# An antibody Fv against a YwqK family antitoxin

The target was a Burkholderiales toxin-antitoxin system YwqK family antitoxin, possibly a single domain of it: MNGKRHREDGPAVEWADGKNKEWYLNGKRHREDGPAVEWSDGTKSWYLNGQLHREDGPAIEGADGSKSWYLNGKLHCEDGPAIECADGTKVWYLNGQELF

The starting Fv, numbered sequentially along each chain, with H: marking heavy, L: light and no prefix the target: VH: DVQLQESGPSLVKPSQTLSLTCSVTGDSVTSDSWSWIRKFPGNRLEYMGYVATDGDTDYNPSLKSRISITRDTSKNQYYLDLNSVTTEDTATYYCANGHLDYWGQGTLVTVSA VL: DIVLTQSPATLSVTPGNSVSLSCRASQSLFGYLHWYQQKSHESPRLLIKYADTRESGIPSRFRGRGRGTRFRLSINSVETEDFGMYFCQQDLNQPLTFGGGTKLEIK

Structure prediction before any mutation:
């Protein structure tokens, strides 16, 4: 059913129910030039090699305005909070370790 | 239709290596990611890790120093090795595909002196 | 690790009645939450993927809802075959994690 998720460096729709679009490389969520998962409500998630990752912005942008920063699968943001909740709550992380 | 079946010993002594095989039929072991999951007494499930289509692995950090997941494309099998087991590794072990929508039947492994 | 907390731990119900099971996440999963059923002596069976989408062959009495940190599985008009364990599972981030489960049992 959902067994084949391999596409190199291009848009791929692996999910047939229309709820989200996912990009894969070698069976892992992966996309270098944009979010690797796009939900129909506008939520976006960036992955490289199966790990949440984005260097130039939040790796998850929620449709509700929430944001989360990840590098190599770990919460991380040197310039501010790594999590910004829709209600304004902010949490700081470096390399997966919560600060403060 | 994809089918997965675990095989291996049901009893392992402490400090030894637990070694299990998953036989895959209905798909190639190189066409998907393949996972190991275990269920402890008391119904707690723990995701152990996977081997990806390119052979790369990702392991639960709680097991990282003890776990190895490998595959043999000629036999269409993949394997779990868990080193230095203790009685706390007693669990039912499952193989599954990367999306966890195909599971083996599970095999109980007891770690006991 | 993303922690999933399921409640109640045990839910007793008379067949024909409806139930709702909770799963709460330690951080927003958005919609990256799945539900599994496991009956005695069986492997886990995927019921609901991405919070609300039934897997093929799953009866319509199973319905999932939720987004963010709060998710529920509803079973309308519970049947005797529905008794067993129910787990939520997230795949937003590695390692994949499961909730502690809810046991659904006959009252």
């Amino acid at each position: 059913m959902n067994g084949k998720r391999h596409r190199e460096d291009g848009p791929a729709v692996e999910w047939a129910d229309g709820k989200n679009k996912e990009w894969y490389l070698n069976g892992k969520r992966h996309r270098e030039d944009g979010p690797a998962v796009e939900w129909s409500d506008g939520t976006k998630s960036w992955y490289l090699n199966g790990q949440l990752h984005r260097e130039d912005g939040p790796a998850i942008e929620g449709a509700d305005g929430s944001k989360s920063w990840y590098l190599n699968g770990k919460l991380h943001c040197e310039d501010g909070p790594a999590i910004e909740c829709a209600d304004g709550t902010k949490v700081w992380y470096l390399n997966g370790q919560e600060l403060f | 239709d994809v089918q997965l079946q675990e095989s291996g010993p049901s009893l392992v002594k402490p400090s030894q290596t637990l070694s299990l095989t998953c036989s895959v039929t209905g798909d190639s072991v190189t066409s998907d990611s393949w996972s190991w999951i275990r269920k402890f007494p008391g119904n707690r499930l723990e995701y152990m890790g996977y081997v990806a289509t390119d052979g790369d692995t990702d392991y639960n950090p709680s097991l990282k120093s003890r776990i190895s997941i490998t595959r043999d494309t000629s036999k269409n099998q993949y394997y779990l090795d868990l080193n230095s087991v203790t009685t706390e590794d007693t669990a039912t072990y499952y193989c599954a595909n990367g999306h966890l929508d195909y599971w083996g039947q599970g095999t109980l492994v007891t770690v006991s002196a | 690790d993303i922690v999933l907390t399921q409640s109640p731990a045990t839910l007793s119900v008379t067949p024909g009645n409806s139930v709702s099971l909770s799963c709460r996440a330690s951080q927003s999963l958005f919609g990256y939450l799945h539900w599994y059923q496991q009956k005695s002596h069986e492997s886990p069976r995927l019921l609901i993927k991405y919070a609300d989408t039934r897997e093929s062959g799953i009866p319509s009495r199973f319905r999932g809802r939720g987004r963010g940190t709060r998710f529920r599985l509803s079973i309308n008009s519970v049947e005797t075959e529905d008794f067993g364990m129910y787990f939520c599972q997230q795949d937003l981030n590695q390692p994949l994690t499961f909730g502690g489960g809810t046991k659904l049992e006959i009252k």

All structures and effects here come from computed predictions, and none was measured.

## The light-chain loops and framework

The first variant changed L:tyrosine 32 to tryptophan and L:asparagine 93 to isoleucine, and was expected to be a weaker binder than the start. In CDR-L1, L:Tyr32 had rested against Arg29, Val37 and Trp39, hydrogen-bonding to Trp39 and Ser45. In CDR-L3, L:Asn93 had touched Leu52 and bonded to the Gly73 backbone. The variant could not be placed reliably, so crowding by the larger ring and loss of the amide were only possible explanations.

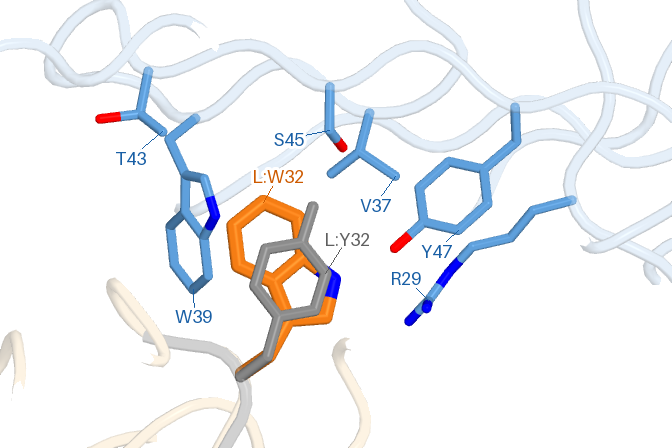
L:tyrosine 32 to tryptophan near Arg29, Val37, Trp39 and Ser45, with the old side chain gray, the new one orange and the target blue. In every panel, a dashed line is a polar contact in that particular model; the discussion ignores those that don't recur across predictions.

Changing H:aspartate 27 to glycine and L:threonine 53 to isoleucine gave a predicted tie. CDR-H1 gave up a faint contact with Lys4, while the larger isoleucine in CDR-L2 reached beyond Asp17 to Ala16 and Lys19. Elsewhere, H:His99 lost its hydrogen bond to Arg5. The start remained the incumbent.

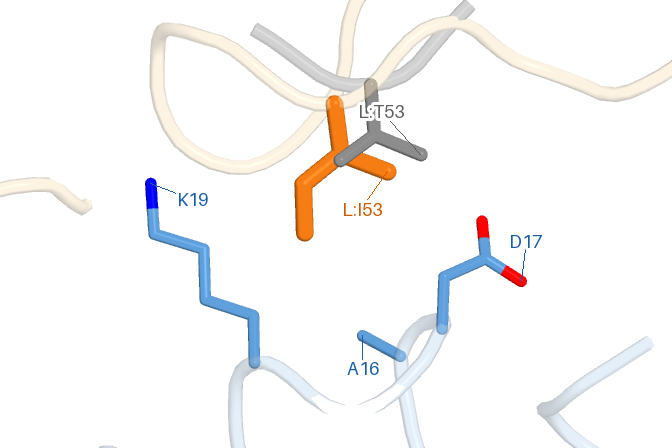
L:threonine 53 to isoleucine beside Ala16, Asp17 and Lys19.

With L:leucine 92 to glutamine alone, a weaker binder was expected. This CDR-L3 leucine had leaned on Ile60 while its backbone bonded to Tyr47. No dependable structure emerged for the glutamine, but a polar amide plausibly made a poor neighbor for that hydrophobic surface.

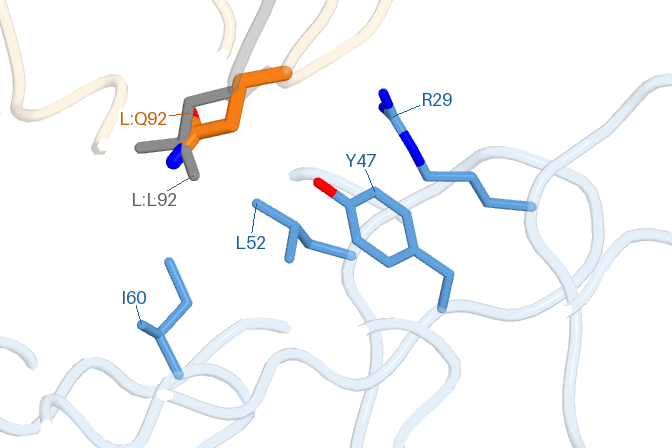
L:leucine 92 to glutamine near Tyr47, Leu52 and Ile60.

Next came L:lysine 49 to tyrosine, which was expected to be a stronger binder and became the incumbent. This framework residue, just before CDR-L2, kept its contact with Trp15 and now reached Met1 too. A broad, neutral ring probably suited those nonpolar side chains better than a flexible, charged lysine. The gain came even though H:His99 lost its bond to Arg5.

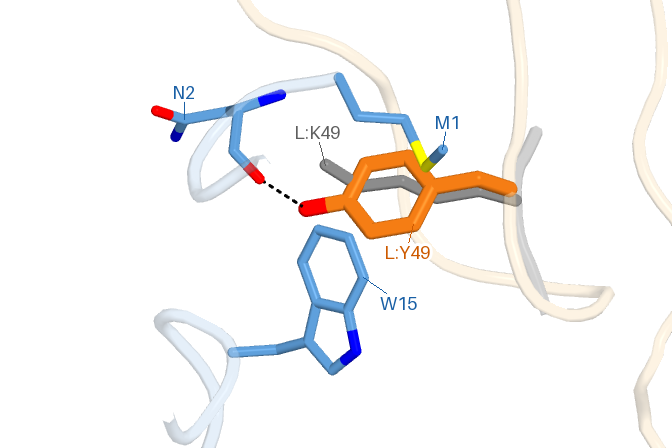
L:lysine 49 to tyrosine with Met1 and Trp15.

## CDR-H3 and the surrounding loops

One variant combined H:threonine 53 to serine, H:histidine 99 to threonine and L:leucine 92 to methionine. It was expected to bind about as well as the incumbent, which stayed. The CDR-H2 serine added backbone hydrogen bonding around Asn26 and Gly27, and the CDR-H3 threonine traded Tyr24 for Arg5. Methionine held Tyr47 and Ile60 but let go of Leu52, which the incumbent's leucine touched. L:Tyr32 also lost its bond to Trp39, so gains and losses may have canceled.

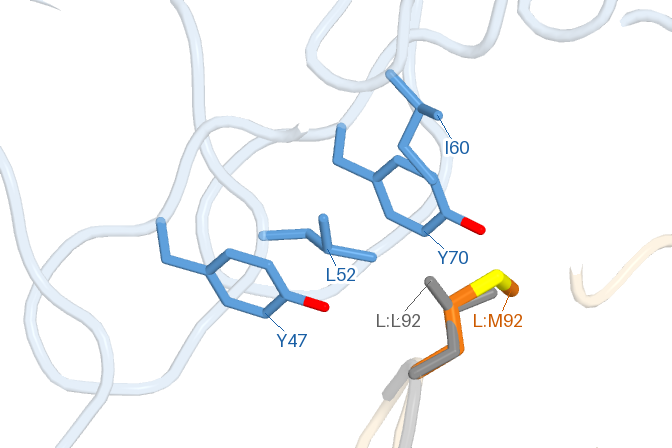
L:leucine 92 to methionine among Tyr47, Leu52 and Ile60.

On its own, L:phenylalanine 30 to tyrosine left predicted binding essentially unchanged and was not kept. Either ring lay across Thr43, Ile60 and Gly62 from CDR-L1, and the added hydroxyl found no partner.

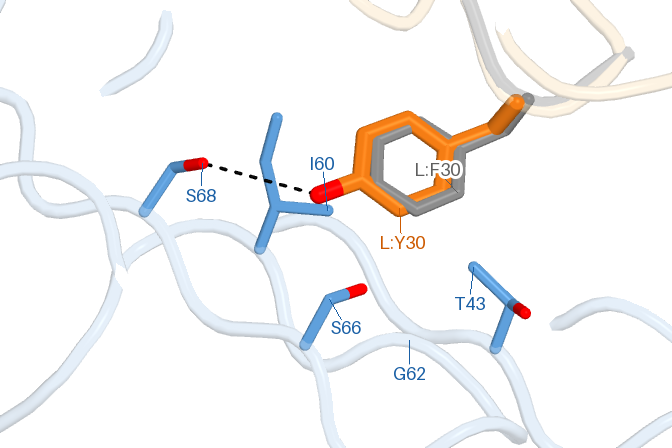
L:phenylalanine 30 to tyrosine over Thr43, Ile60 and Gly62.

Pairing H:aspartate 101 to asparagine with L:tyrosine 32 to lysine was expected to make a weaker binder. The CDR-H3 position lost Met1 and Lys4. The lysine still reached Val37 and Ser45, but no longer Arg29 or Trp39. Replacing a ring with a positive charge near an arginine looked unfavorable, though either mutation could have been responsible.

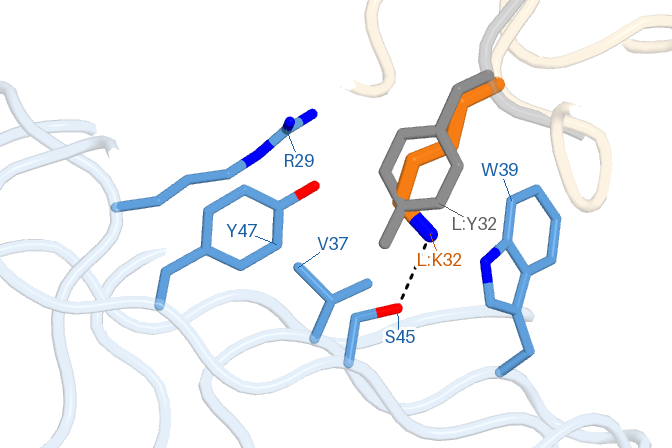
L:tyrosine 32 to lysine near Arg29, Val37, Trp39 and Ser45.

Taken singly, H:histidine 99 to threonine made no real difference to predicted binding, and the incumbent stood. Contact again shifted from Tyr24 to Arg5. Elsewhere, H:Asp54 gained a salt bridge with Lys28, and the backbone of L:Tyr50 lost its bond to Lys19.

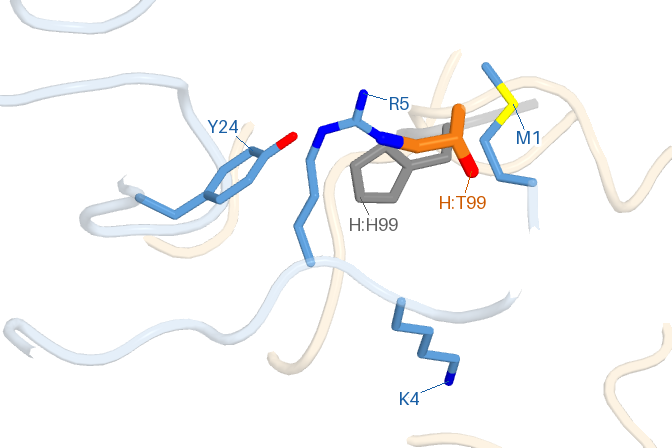
H:histidine 99 to threonine near Arg5 and Tyr24.

The variant with L:aspartate 91 to asparagine and L:leucine 92 to phenylalanine was expected to be a weaker binder. Both CDR-L3 backbone bonds survived, and phenylalanine still met Leu52 and Ile60. However, the salt bridge from L:Asp91 to Arg29 became an ordinary hydrogen bond. Lost charge pairing was the likelier cause, although the bulkier ring could not be excluded.

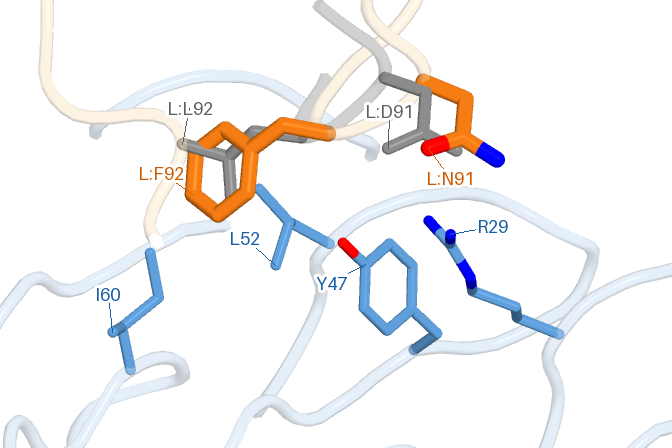
L:aspartate 91 to asparagine and L:leucine 92 to phenylalanine with Arg29, Tyr47, Leu52 and Ile60.

Together, H:histidine 99 to threonine, L:phenylalanine 30 to tyrosine and L:leucine 92 to methionine were predicted to match the incumbent, and were set aside. The threonine and methionine behaved as before, while the tyrosine left Thr43 and hydrogen-bonded to Ser66. L:Asp91 gained a salt bridge with Arg5, but L:Tyr32 slipped off Val37. The new polar contacts brought no net benefit.

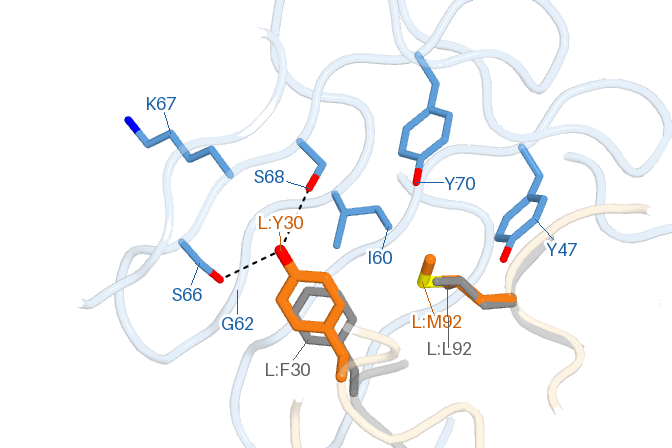
L:phenylalanine 30 to tyrosine and L:leucine 92 to methionine near Tyr47, Ile60, Gly62 and Ser66.

For H:histidine 99 to alanine, the expectation was a comparable binder, so histidine stayed. Alanine lost Tyr24 and only grazed Arg5, and the bond from L:Tyr50 to Lys19 again disappeared. Since both threonine and alanine were tolerated, the histidine ring apparently contributed little.

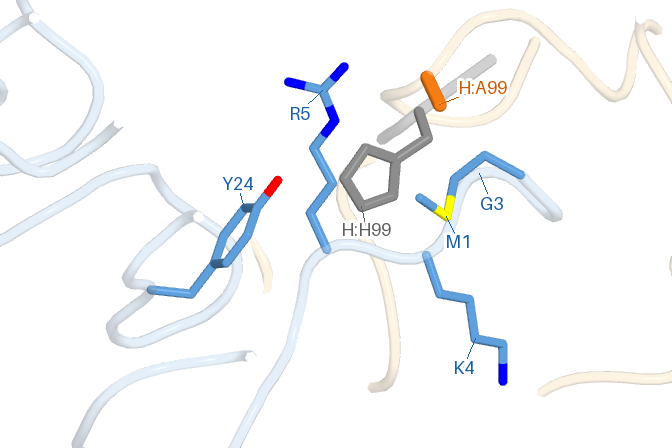
H:histidine 99 to alanine near Arg5 and Tyr24.

## CDR-L1 and CDR-L2

Changing L:phenylalanine 30 to arginine and L:aspartate 52 to tyrosine was expected to give a much weaker binder. The resulting complex was too uncertain to inspect. One mutation put a charge where a ring had covered Thr43, Ile60 and Gly62, and the other removed the acid that paired CDR-L2 with Lys19. Either or both could have mattered.

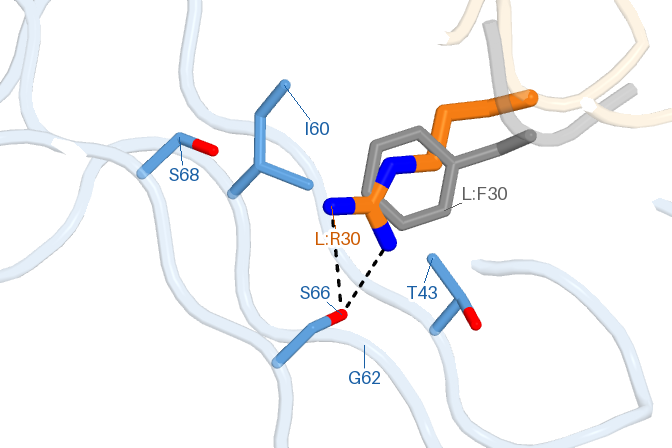
L:phenylalanine 30 to arginine near Thr43, Ile60 and Gly62.

The single mutation L:tyrosine 32 to phenylalanine was predicted to be neutral and was not adopted. The hydrogen bonds to Trp39 and Ser45 vanished, while the ring stayed against Arg29, Val37 and Trp39. This suggested that the ring's fit mattered more than its hydroxyl.

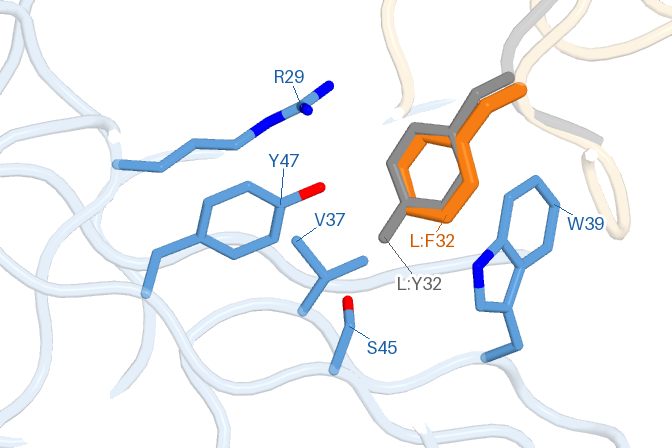
L:tyrosine 32 to phenylalanine among Arg29, Val37, Trp39 and Ser45.

Within CDR-L2, L:tyrosine 50 to isoleucine came with L:aspartate 52 to asparagine, and a weaker binder was expected. Isoleucine still touched Trp15 and Trp39, but the hydrogen bonds to Lys19, Glu22 and Arg29 were gone. Asparagine reduced the Lys19 salt bridge to a hydrogen bond. These charged target residues seemed to need polar partners, though the two losses could not be separated.

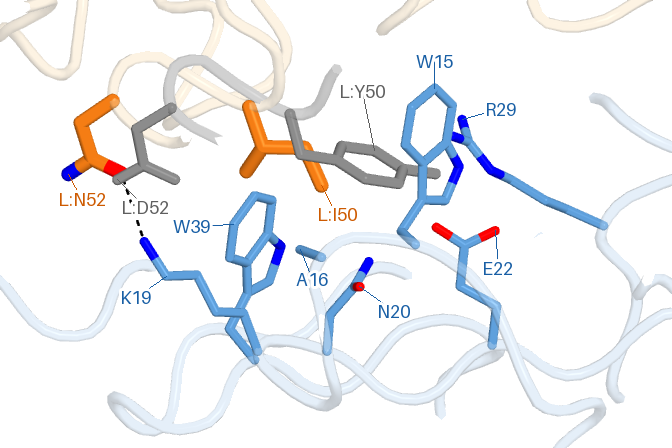
L:tyrosine 50 to isoleucine and L:aspartate 52 to asparagine with Trp15, Lys19, Glu22, Arg29 and Trp39.

## CDR-H2 and the light-chain contacts

Combining H:serine 33 to alanine with H:threonine 53 to serine produced an expected stronger binder, and both mutations entered the incumbent. In CDR-H1, a light touch on Asn26 and Gly27 narrowed to Gly27 alone. H:Ser53 kept the threonine's contacts and added a backbone-to-backbone bond with Asn26. Smaller side chains may have let the loops settle closer. That bond had also appeared in an earlier tie, however, so serine could not claim the gain alone.

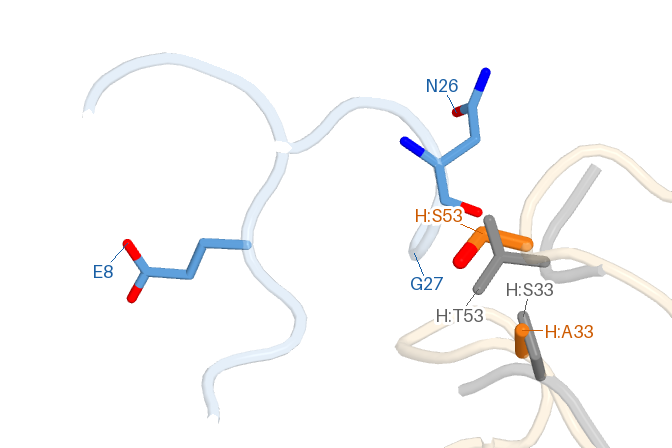
H:serine 33 to alanine and H:threonine 53 to serine beside Asn26 and Gly27.

With H:aspartate 54 to histidine, the design was expected to be a weaker binder. Both residues touched Asn26 and hydrogen-bonded to it, so the contacts did not explain the drop. Removing a negative charge from CDR-H2 near Lys28 was one possibility.

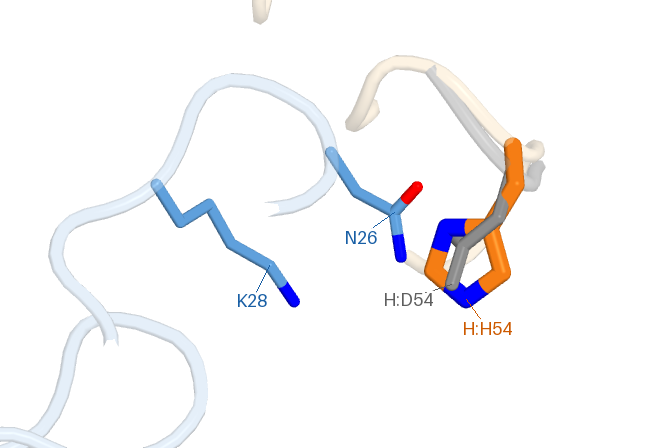
H:aspartate 54 to histidine near Asn26 and Lys28.

Another variant brought together H:tyrosine 50 to glutamine, L:glutamine 27 to leucine and L:phenylalanine 30 to tyrosine. Expected to be a stronger binder, it became the incumbent. The CDR-H2 glutamine only brushed Lys28, where tyrosine had sat against it. In CDR-L1, leucine exchanged a hydrogen bond with Tyr70 for a slight contact with Leu75, and L:Tyr30 kept the ring's contacts while bonding to Ser66. Because L:Tyr30 had been neutral alone, and the Ser66 bond had featured in a tie, the source of the gain remained unclear.

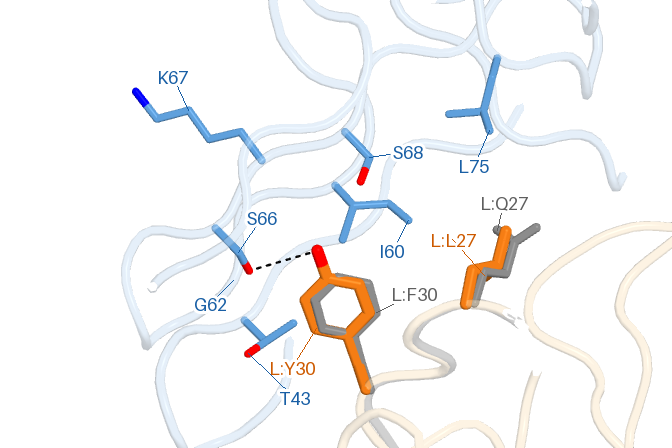
L:phenylalanine 30 to tyrosine and L:glutamine 27 to leucine with Thr43, Ile60, Ser66 and Leu75.

When H:serine 53 to phenylalanine joined L:aspartate 52 to methionine, the expected result was a weaker binder. Phenylalanine lay against Asn26 and Gly27 without serine's hydrogen bonds, and neighboring H:Ala52 lost Lys28. Methionine gave up the Lys19 salt bridge and found no lasting contact. At both sites, hydrophobic bulk seemed a poor substitute for polar pairing, though neither mutation was tested alone.

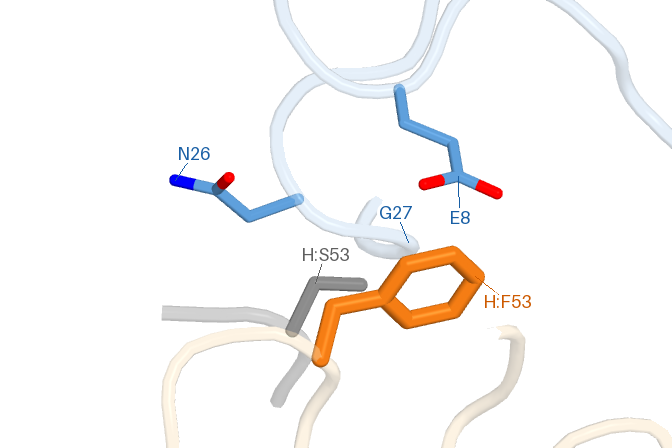
H:serine 53 to phenylalanine beside Asn26 and Gly27.

## The whole interface

The best design carried H:Ala33, H:Gln50, H:Ser53, L:Leu27, L:Tyr30 and L:Tyr49. It was expected to be a much stronger binder than the start, with moderate confidence in its modelled interface.

Its sequences were: VH: DVQLQESGPSLVKPSQTLSLTCSVTGDSVTSDAWSWIRKFPGNRLEYMGQVASDGDTDYNPSLKSRISITRDTSKNQYYLDLNSVTTEDTATYYCANGHLDYWGQGTLVTVSA VL: DIVLTQSPATLSVTPGNSVSLSCRASLSLYGYLHWYQQKSHESPRLLIYYADTRESGIPSRFRGRGRGTRFRLSINSVETEDFGMYFCQQDLNQPLTFGGGTKLEIK

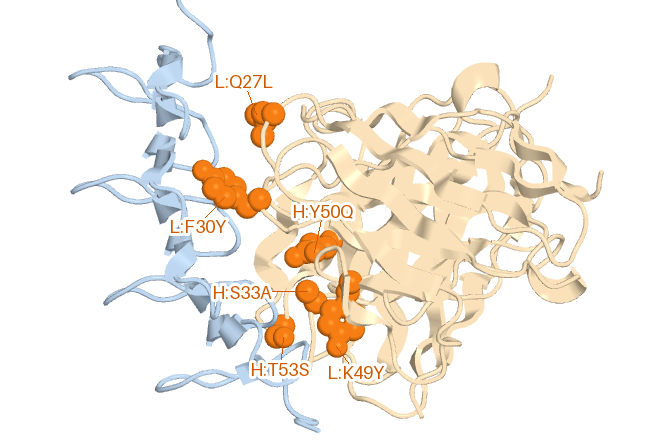
The final complex, with the target pale blue, the binder pale orange and side chains that differ from the start as orange spheres.

The predictions favored light-chain aromatic rings over the target's exposed nonpolar surface: L:Tyr49 against Trp15, tyrosine or phenylalanine at L:32 against Val37 and Trp39, and either ring at L:30 over Ile60. L:Tyr50 combined contact with both tryptophans and hydrogen bonds to Glu22 and Arg29. Beside Leu52 and Ile60, L:92 suited leucine and appeared to tolerate methionine.

Around those rings, the favored designs paired opposite charges: L:Asp52 with Lys19, L:Asp91 with Arg29, H:Asp56 with Lys28 and L:Arg67 with Asp41, although the last two were never varied. Near Asn26 they had a small polar residue at H:53 and aspartate at H:54, whereas H:99 was permissive.

The clearest things to avoid were glutamine at L:92 and histidine at H:54. On the less direct evidence of combined mutations, the predictions also disfavored positive charges at L:30 or L:32, tryptophan at L:32, isoleucine at L:50, a bulky ring at H:53, and removing the acid at L:52 or L:91.